Minibinder mutations against a Streptomyces DsbA family protein

Target, a DsbA family protein from Streptomyces (possibly one domain of it): MSDSDISPAVLDVWCELQCPDCHQSLDDIRALRARYGDRLEIRLRHFPLEKHKHSYAAAQAAEEAAEQGKGWEYAEAVLARTEELGARGEQVLVAVAKELGLDAEEVDTALIDGRHMLIVDADQAEGKAIGVTGTPTYVIGGERLDGGKSQEGLRERIAEIADRLLAG

Starting binder, 64 residues: NLSPEIQKRLDEFVAYLKEQGIKYDDYSDRQKELAIYFLEFGLSPEKALARIQGYEEEAKALLQ

The site is mostly helical. On the target, Leu111, Ile112, Met117 and Leu118 offer nonpolar surface, bordered by polar Tyr56 and Gln60 and acidic Glu90, Asp113 and Asp121. The binder meets it with helix 2 (Arg30, Leu34, Tyr37, Phe38, Phe41) and helix 3 (Arg51, Tyr55, Glu58, Leu62). All structures and changes in binding here are computed, and none is measured. Each trial mutates the running best, initially the starting binder, and is compared with it.

Trial 1, R30F, scores below the starting binder. Binder Arg30 hydrogen-bonds to target Tyr56 and forms a salt bridge with target Asp121. A phenyl ring can do neither, which probably explains why the variant cannot be placed reliably.

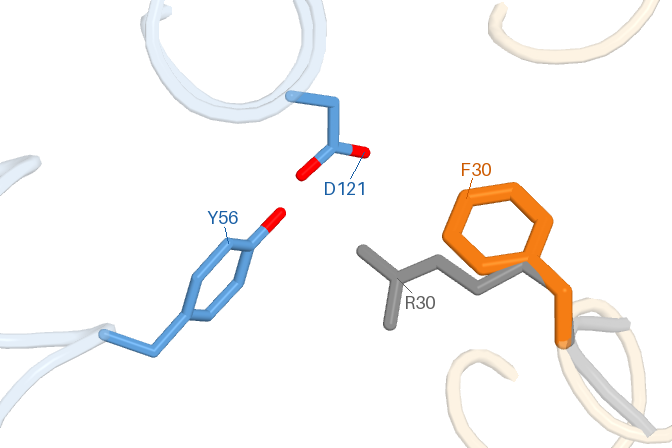
R30F overlaid on the earlier pose near target Tyr56 and Asp121, with the old side chain gray, the new one orange and target residues blue. These views use one predicted model apiece and draw its polar contacts as dashes; a bond that most other predictions lack is treated as absent in the text.

Trial 2, F38L+E58P, is a poorer predicted binder. In the running best, Phe38 rests on target Met117 and Glu58 on target Leu118; the variant's position is uncertain. Leucine offers less packing surface and proline tends to break a helix, so either could be responsible.

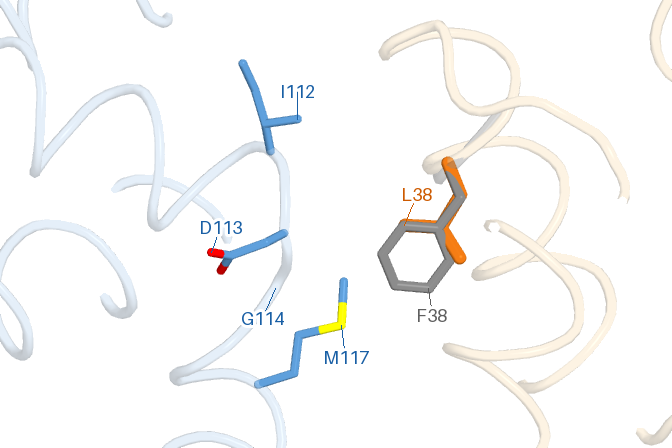
F38L overlaid on the earlier pose near target Ile112, Asp113, Gly114 and Met117.

Trial 3, F41R, is far superior by the score and becomes the running best. The helix 2 phenylalanine lay against target Glu90, Leu111 and Ile112, putting a nonpolar ring beside a carboxylate. Arginine forms a salt bridge with Glu90 and still packs on Ile112, so giving the acid a polar partner is the likely benefit. Elsewhere, binder Phe38 gains contact with target Asp113, and binder Glu33 no longer sits near the like-charged target Glu50.

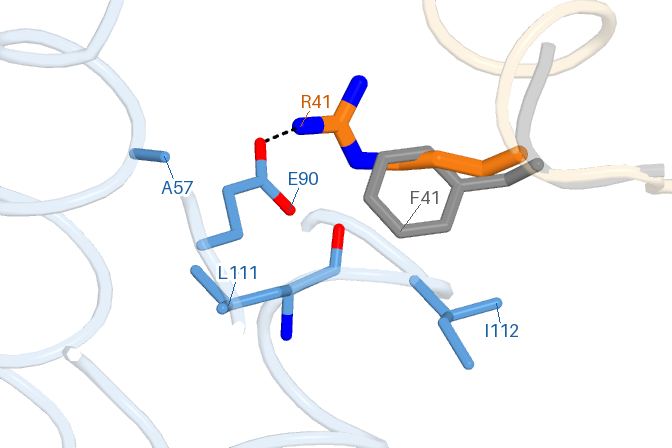
F41R with target Ala57, Glu90, Leu111 and Ile112.

Trial 4, Y37R+R41K+Y55S, scores far below the running best and yields no dependable pose. Binder Tyr37 packs on target Tyr56 and Met117 and hydrogen-bonds to Gln60 and the Leu111 backbone. Binder Tyr55 covers target Met117, Leu118 and Asp121. Removing both rings plausibly costs more than the charge-preserving swap at 41, though the effects are not separated.

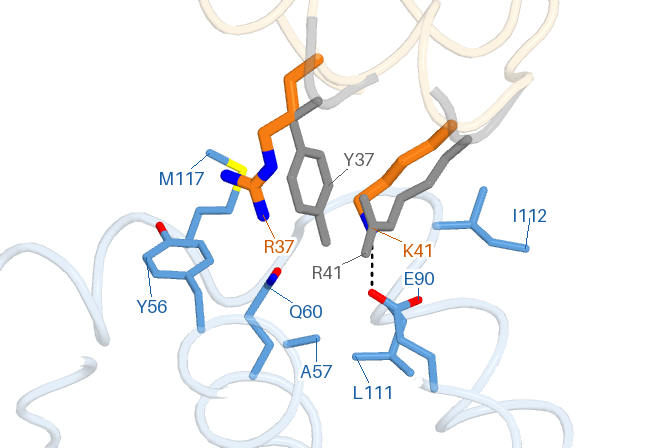
Y37R+R41K with target Tyr56, Gln60, Glu90, Leu111 and Met117.

Trial 5, L34F+F38I+E58D, is a much poorer predicted binder. Binder Leu34 and Phe38 share target Met117, while binder Glu58 only grazes target Leu118. Enlarging one side chain and shrinking its neighbor may spoil the fit around the methionine, but the model is too uncertain to show it.

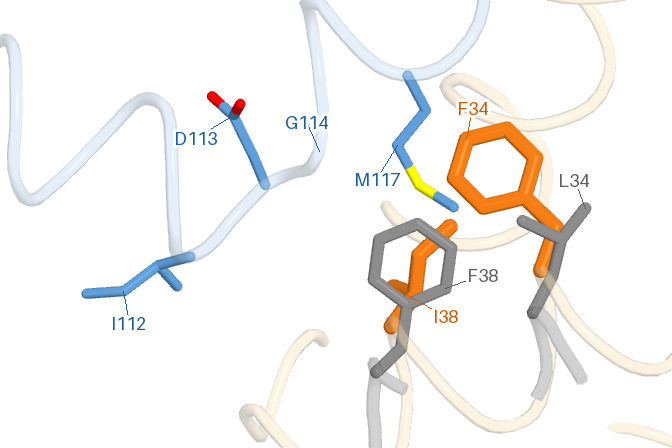
L34F+F38I with target Ile112, Asp113, Gly114 and Met117.

Trial 6, Y37W+L62Y, scores above the running best and replaces it. Binder Trp37 keeps the hydrogen bond to the target's Leu111 backbone, presumably through its indole NH. It gives up the bond to target Gln60 but packs on Gln60 and Ala57 as well as Tyr56 and Met117. On helix 3, Tyr62 lies on target Leu118 and Ala122, where leucine only brushed Leu118. Both add packing, so neither takes sole credit.

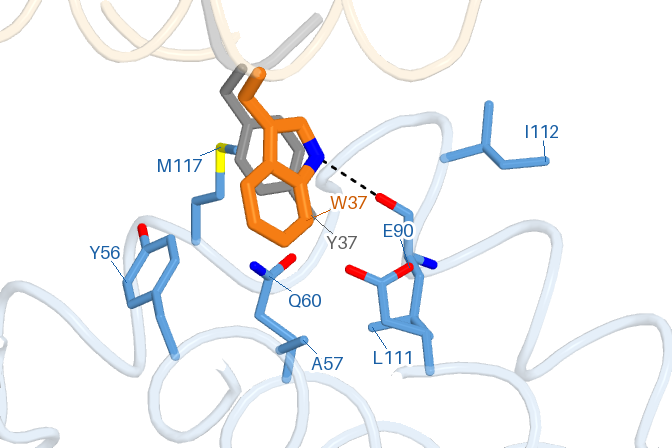
Y37W with target Tyr56, Ala57, Gln60, Leu111 and Met117.

Trial 7, F38W+R41K+Y62V, is inferior by the score. Binder Trp38 keeps its packing and adds a hydrogen bond to the target's Ile112 backbone, and binder Lys41 preserves the salt bridge with target Glu90. The visible loss is at binder position 62, where valine no longer reaches target Ala122. These contacts do not clearly explain the drop.

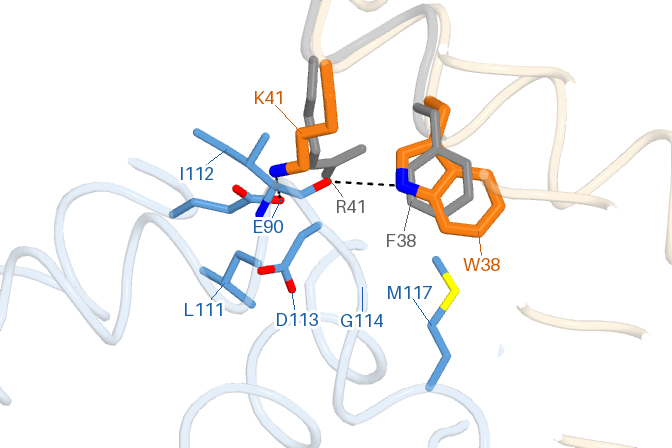
F38W+R41K with target Glu90, Ile112, Asp113 and Met117.

Trial 8, F38M+Y55F+E58I, falls far below the running best in score, with no trustworthy placement. Phenylalanine at binder position 55 lacks the hydroxyl that bonds to target Asp121, and methionine at 38 replaces the ring lying on target Asp113 and Met117. Either could matter, as could isoleucine at the lightly engaged position 58.

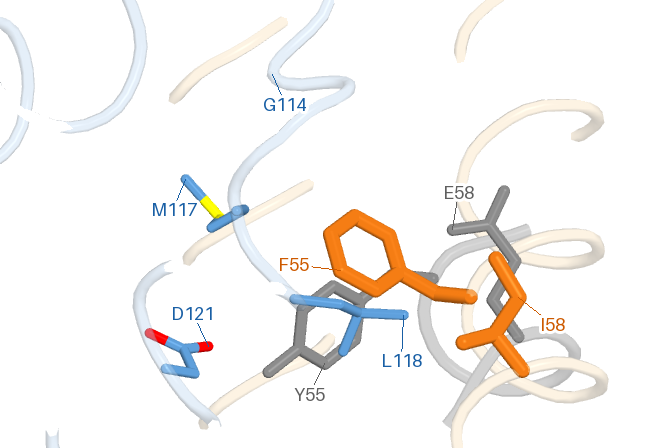
Y55F+E58I with target Gly114, Met117, Leu118 and Asp121.

Trial 9, L43N+E58Q+Y62L, is a better predicted binder and is carried forward. In the binder's loop, Leu43 packed on target Ile112, whereas Asn43 hydrogen-bonds to that residue's backbone. Binder Gln58 touches target Leu118 as lightly as glutamate did, but removes a negative charge facing an acidic site. Binder position 62 returns to leucine, keeping target Leu118 and losing Ala122, and binder Arg51 loses its bond to the target's Asp113 backbone. The new hydrogen bond or the reduced charge may outweigh those losses.

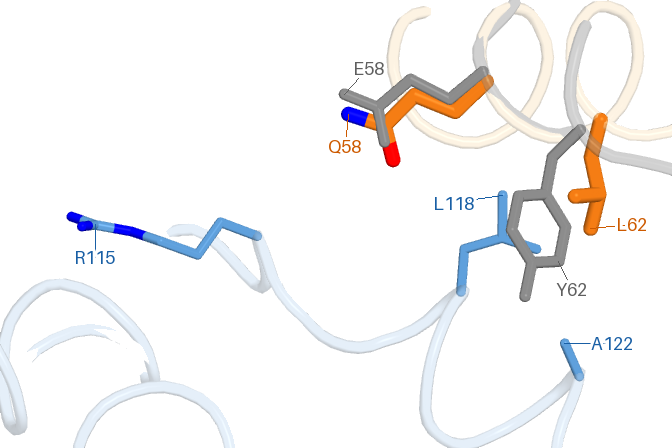
E58Q+Y62L with target Arg115, Leu118 and Ala122.

Trial 10, R30K+L62R, scores about level with the running best, which stays. Binder Lys30 reproduces arginine's hydrogen bond to target Tyr56 and salt bridge with Asp121. Binder Arg62 touches target Ala122 instead of Leu118. Unless the effects cancel, position 30 accepts either basic side chain and position 62 is tolerant.

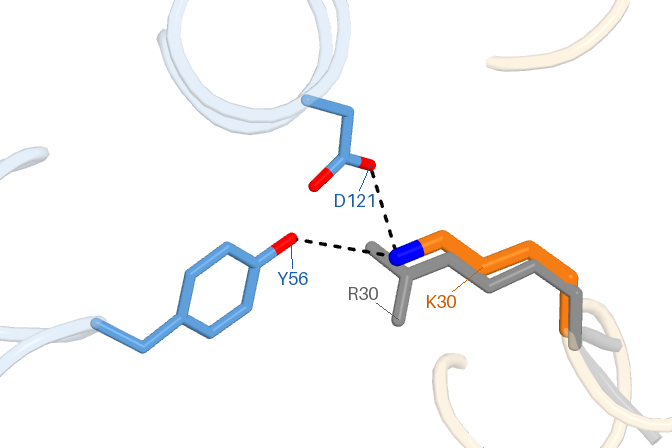
R30K with target Tyr56 and Asp121.

Trial 11, R30Y, is far inferior by the score. Binder Tyr30 holds no stable contact with the target, and the binder adopts a different pose. A hydroxyl on a ring apparently cannot replace the flexible, charged side chain linking target Tyr56 and Asp121.

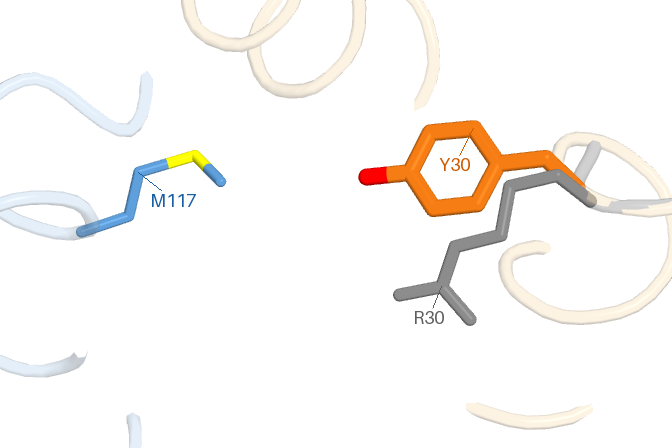
R30Y near target Met117, with the old binder overlaid on the variant's pose.

Trial 12, R41H, is about equal as a predicted binder and is not kept. Binder His41 replaces the salt bridge to target Glu90 with a hydrogen bond, and packs on Glu90, Leu111 and Ile112. Phenylalanine touched the same residues, which suggests that a polar partner for Glu90 matters more than a full charge.

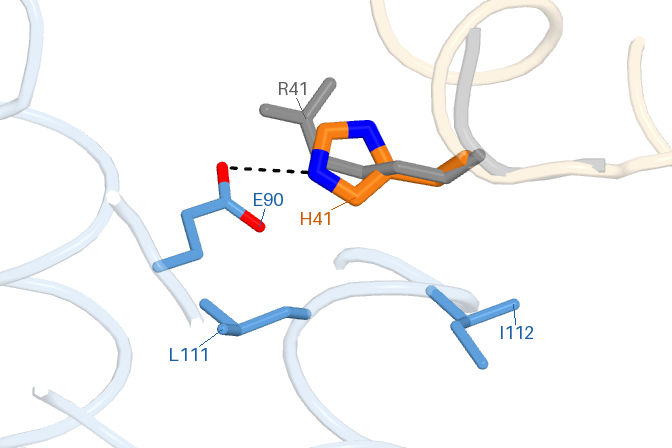
R41H with target Glu90, Leu111 and Ile112.

Trial 13, R30Q+L34F+F38N, scores far below the running best, and where it sits is unclear. Glutamine cannot form binder Arg30's salt bridge with target Asp121. The other mutations enlarge binder Leu34 beside target Met117 and remove the ring covering target Asp113, Gly114 and Met117. Any of these could contribute.

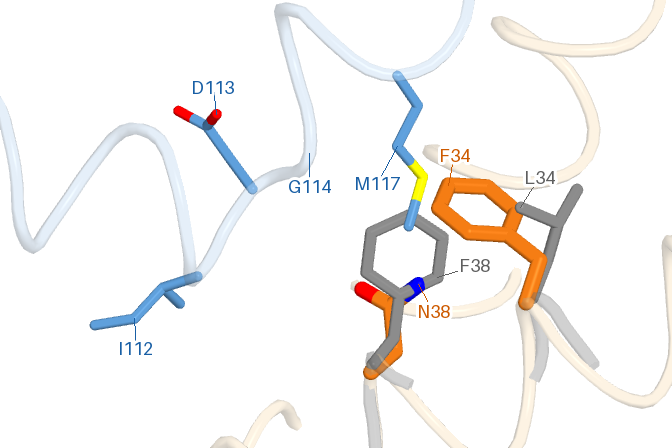
L34F+F38N overlaid on the earlier pose near target Ile112, Asp113, Gly114 and Met117.

Trial 14, L34W+R41K+L62F, is a far poorer predicted binder. Binder Trp34 still touches target Met117, Lys41 still pairs with target Glu90, and Phe62 meets target Ala122 instead of Leu118. Unmutated binder Tyr55, however, loses its packing and hydrogen bond with target Asp121 and bonds to the Gly114 backbone instead. The bulky tryptophan may displace it, though no trial tests that alone.

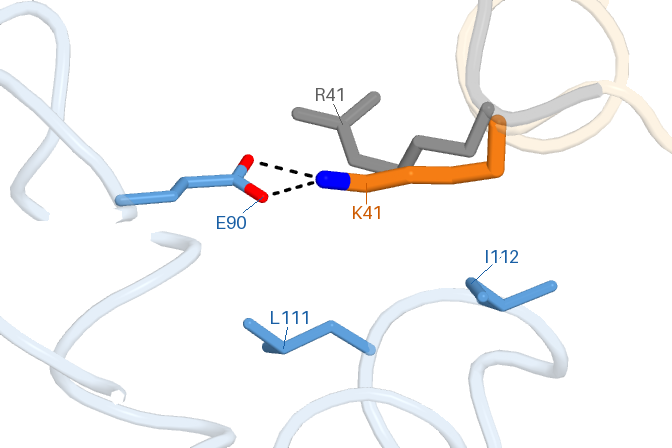
R41K with target Glu90, Leu111 and Ile112.

Trial 15, R30Y+R51Y+Q58L, is greatly inferior by the score. Binder Tyr30 again finds no lasting partner, Tyr51 lies on target Arg115 rather than Asp113, and Leu58 reaches target Asp121 and Ala122. The pose shifts, pulling binder Leu34 off target Met117 and binder Trp37 off target Tyr56 and Ala57. New backbone hydrogen bonds from binder Asn43 and Tyr55 do not appear to compensate. Given trial 11, R30Y could be cause enough.

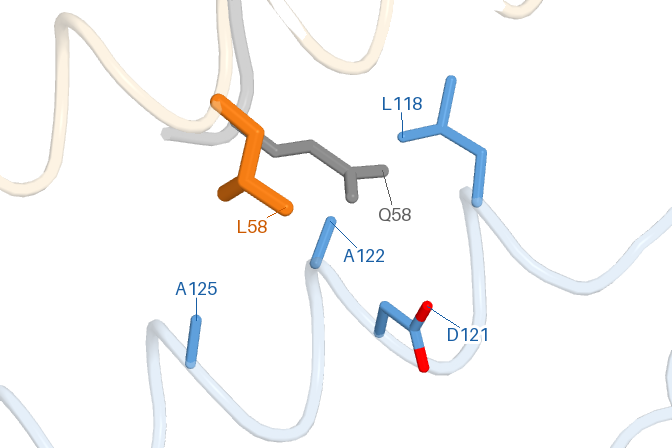
Q58L with target Leu118, Asp121, Ala122 and Ala125, the old binder overlaid on the variant's pose.

Trial 16, L34D+Y55E, scores far below the running best and has no credible docked position. Binder Leu34 and Tyr55 both cover target Met117, and Tyr55 also bonds to target Asp121. Carboxylates here would probably sacrifice nonpolar packing and repel that aspartate.

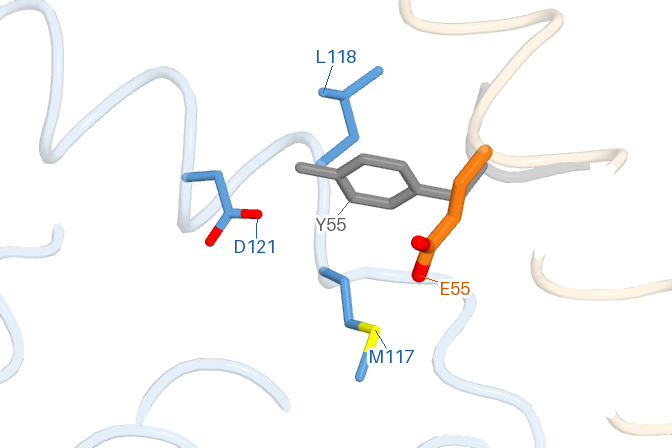
Y55E overlaid on the earlier pose near target Met117, Leu118 and Asp121.

Trial 17, R30L+F38Y, is a much poorer predicted binder. Binder Leu30 loses the links to target Tyr56 and Asp121, while binder Tyr38 keeps target Met117 but leaves Asp113 and Gly114. The loss at 30 fits earlier trials, although the added hydroxyl at 38 may also hurt.

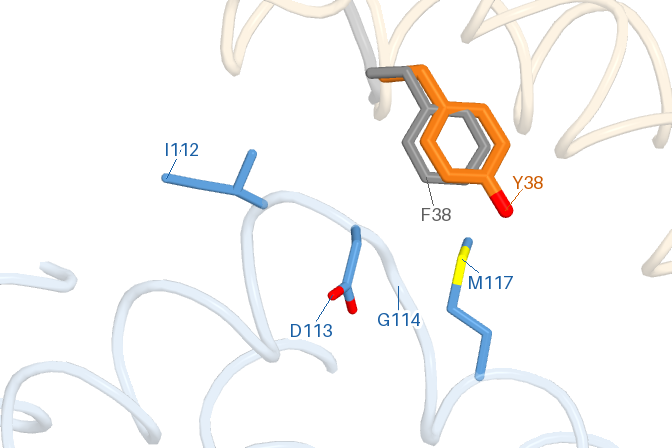
F38Y with target Ile112, Asp113, Gly114 and Met117.

The overall best is the design from trial 9, which carries Y37W+F41R+L43N+E58Q relative to the start. It is a far better predicted binder than the starting design, and its interface is modelled with confidence.

Final binder: NLSPEIQKRLDEFVAYLKEQGIKYDDYSDRQKELAIWFLERGNSPEKALARIQGYEEQAKALLQ

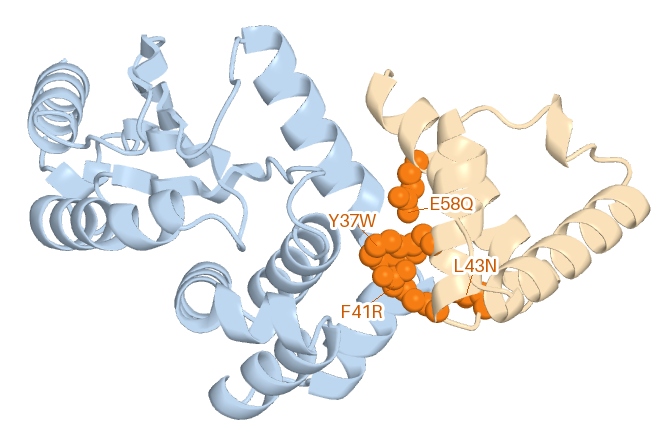
The final complex, with the target pale blue, the binder pale orange and side chains that differ from the start as orange spheres.

The predictions favor nonpolar cover for target Met117 and Leu118, flanked by partners for the target's acids. Binder position 30 needs a basic side chain, arginine or probably lysine, to reach target Tyr56 and Asp121. Position 41 suits arginine or histidine, which engage target Glu90 while packing on Ile112. Binder Leu34, Trp37, Phe38 and Tyr55 surround target Met117, with Trp37 bonding to the target's Leu111 backbone and Tyr55 to Asp121. Asparagine at binder position 43 and neutral glutamine at 58 are favored as part of one combination, and position 62 appears more permissive.

The clearest thing to avoid is an aromatic ring at binder position 30, followed by a purely nonpolar ring against target Glu90. Other uncharged residues at 30, larger rings at 34, acids near target Met117 and Asp121, and replacements for binder Phe38 or Tyr55 are also disfavored, though that evidence comes only from combined mutations.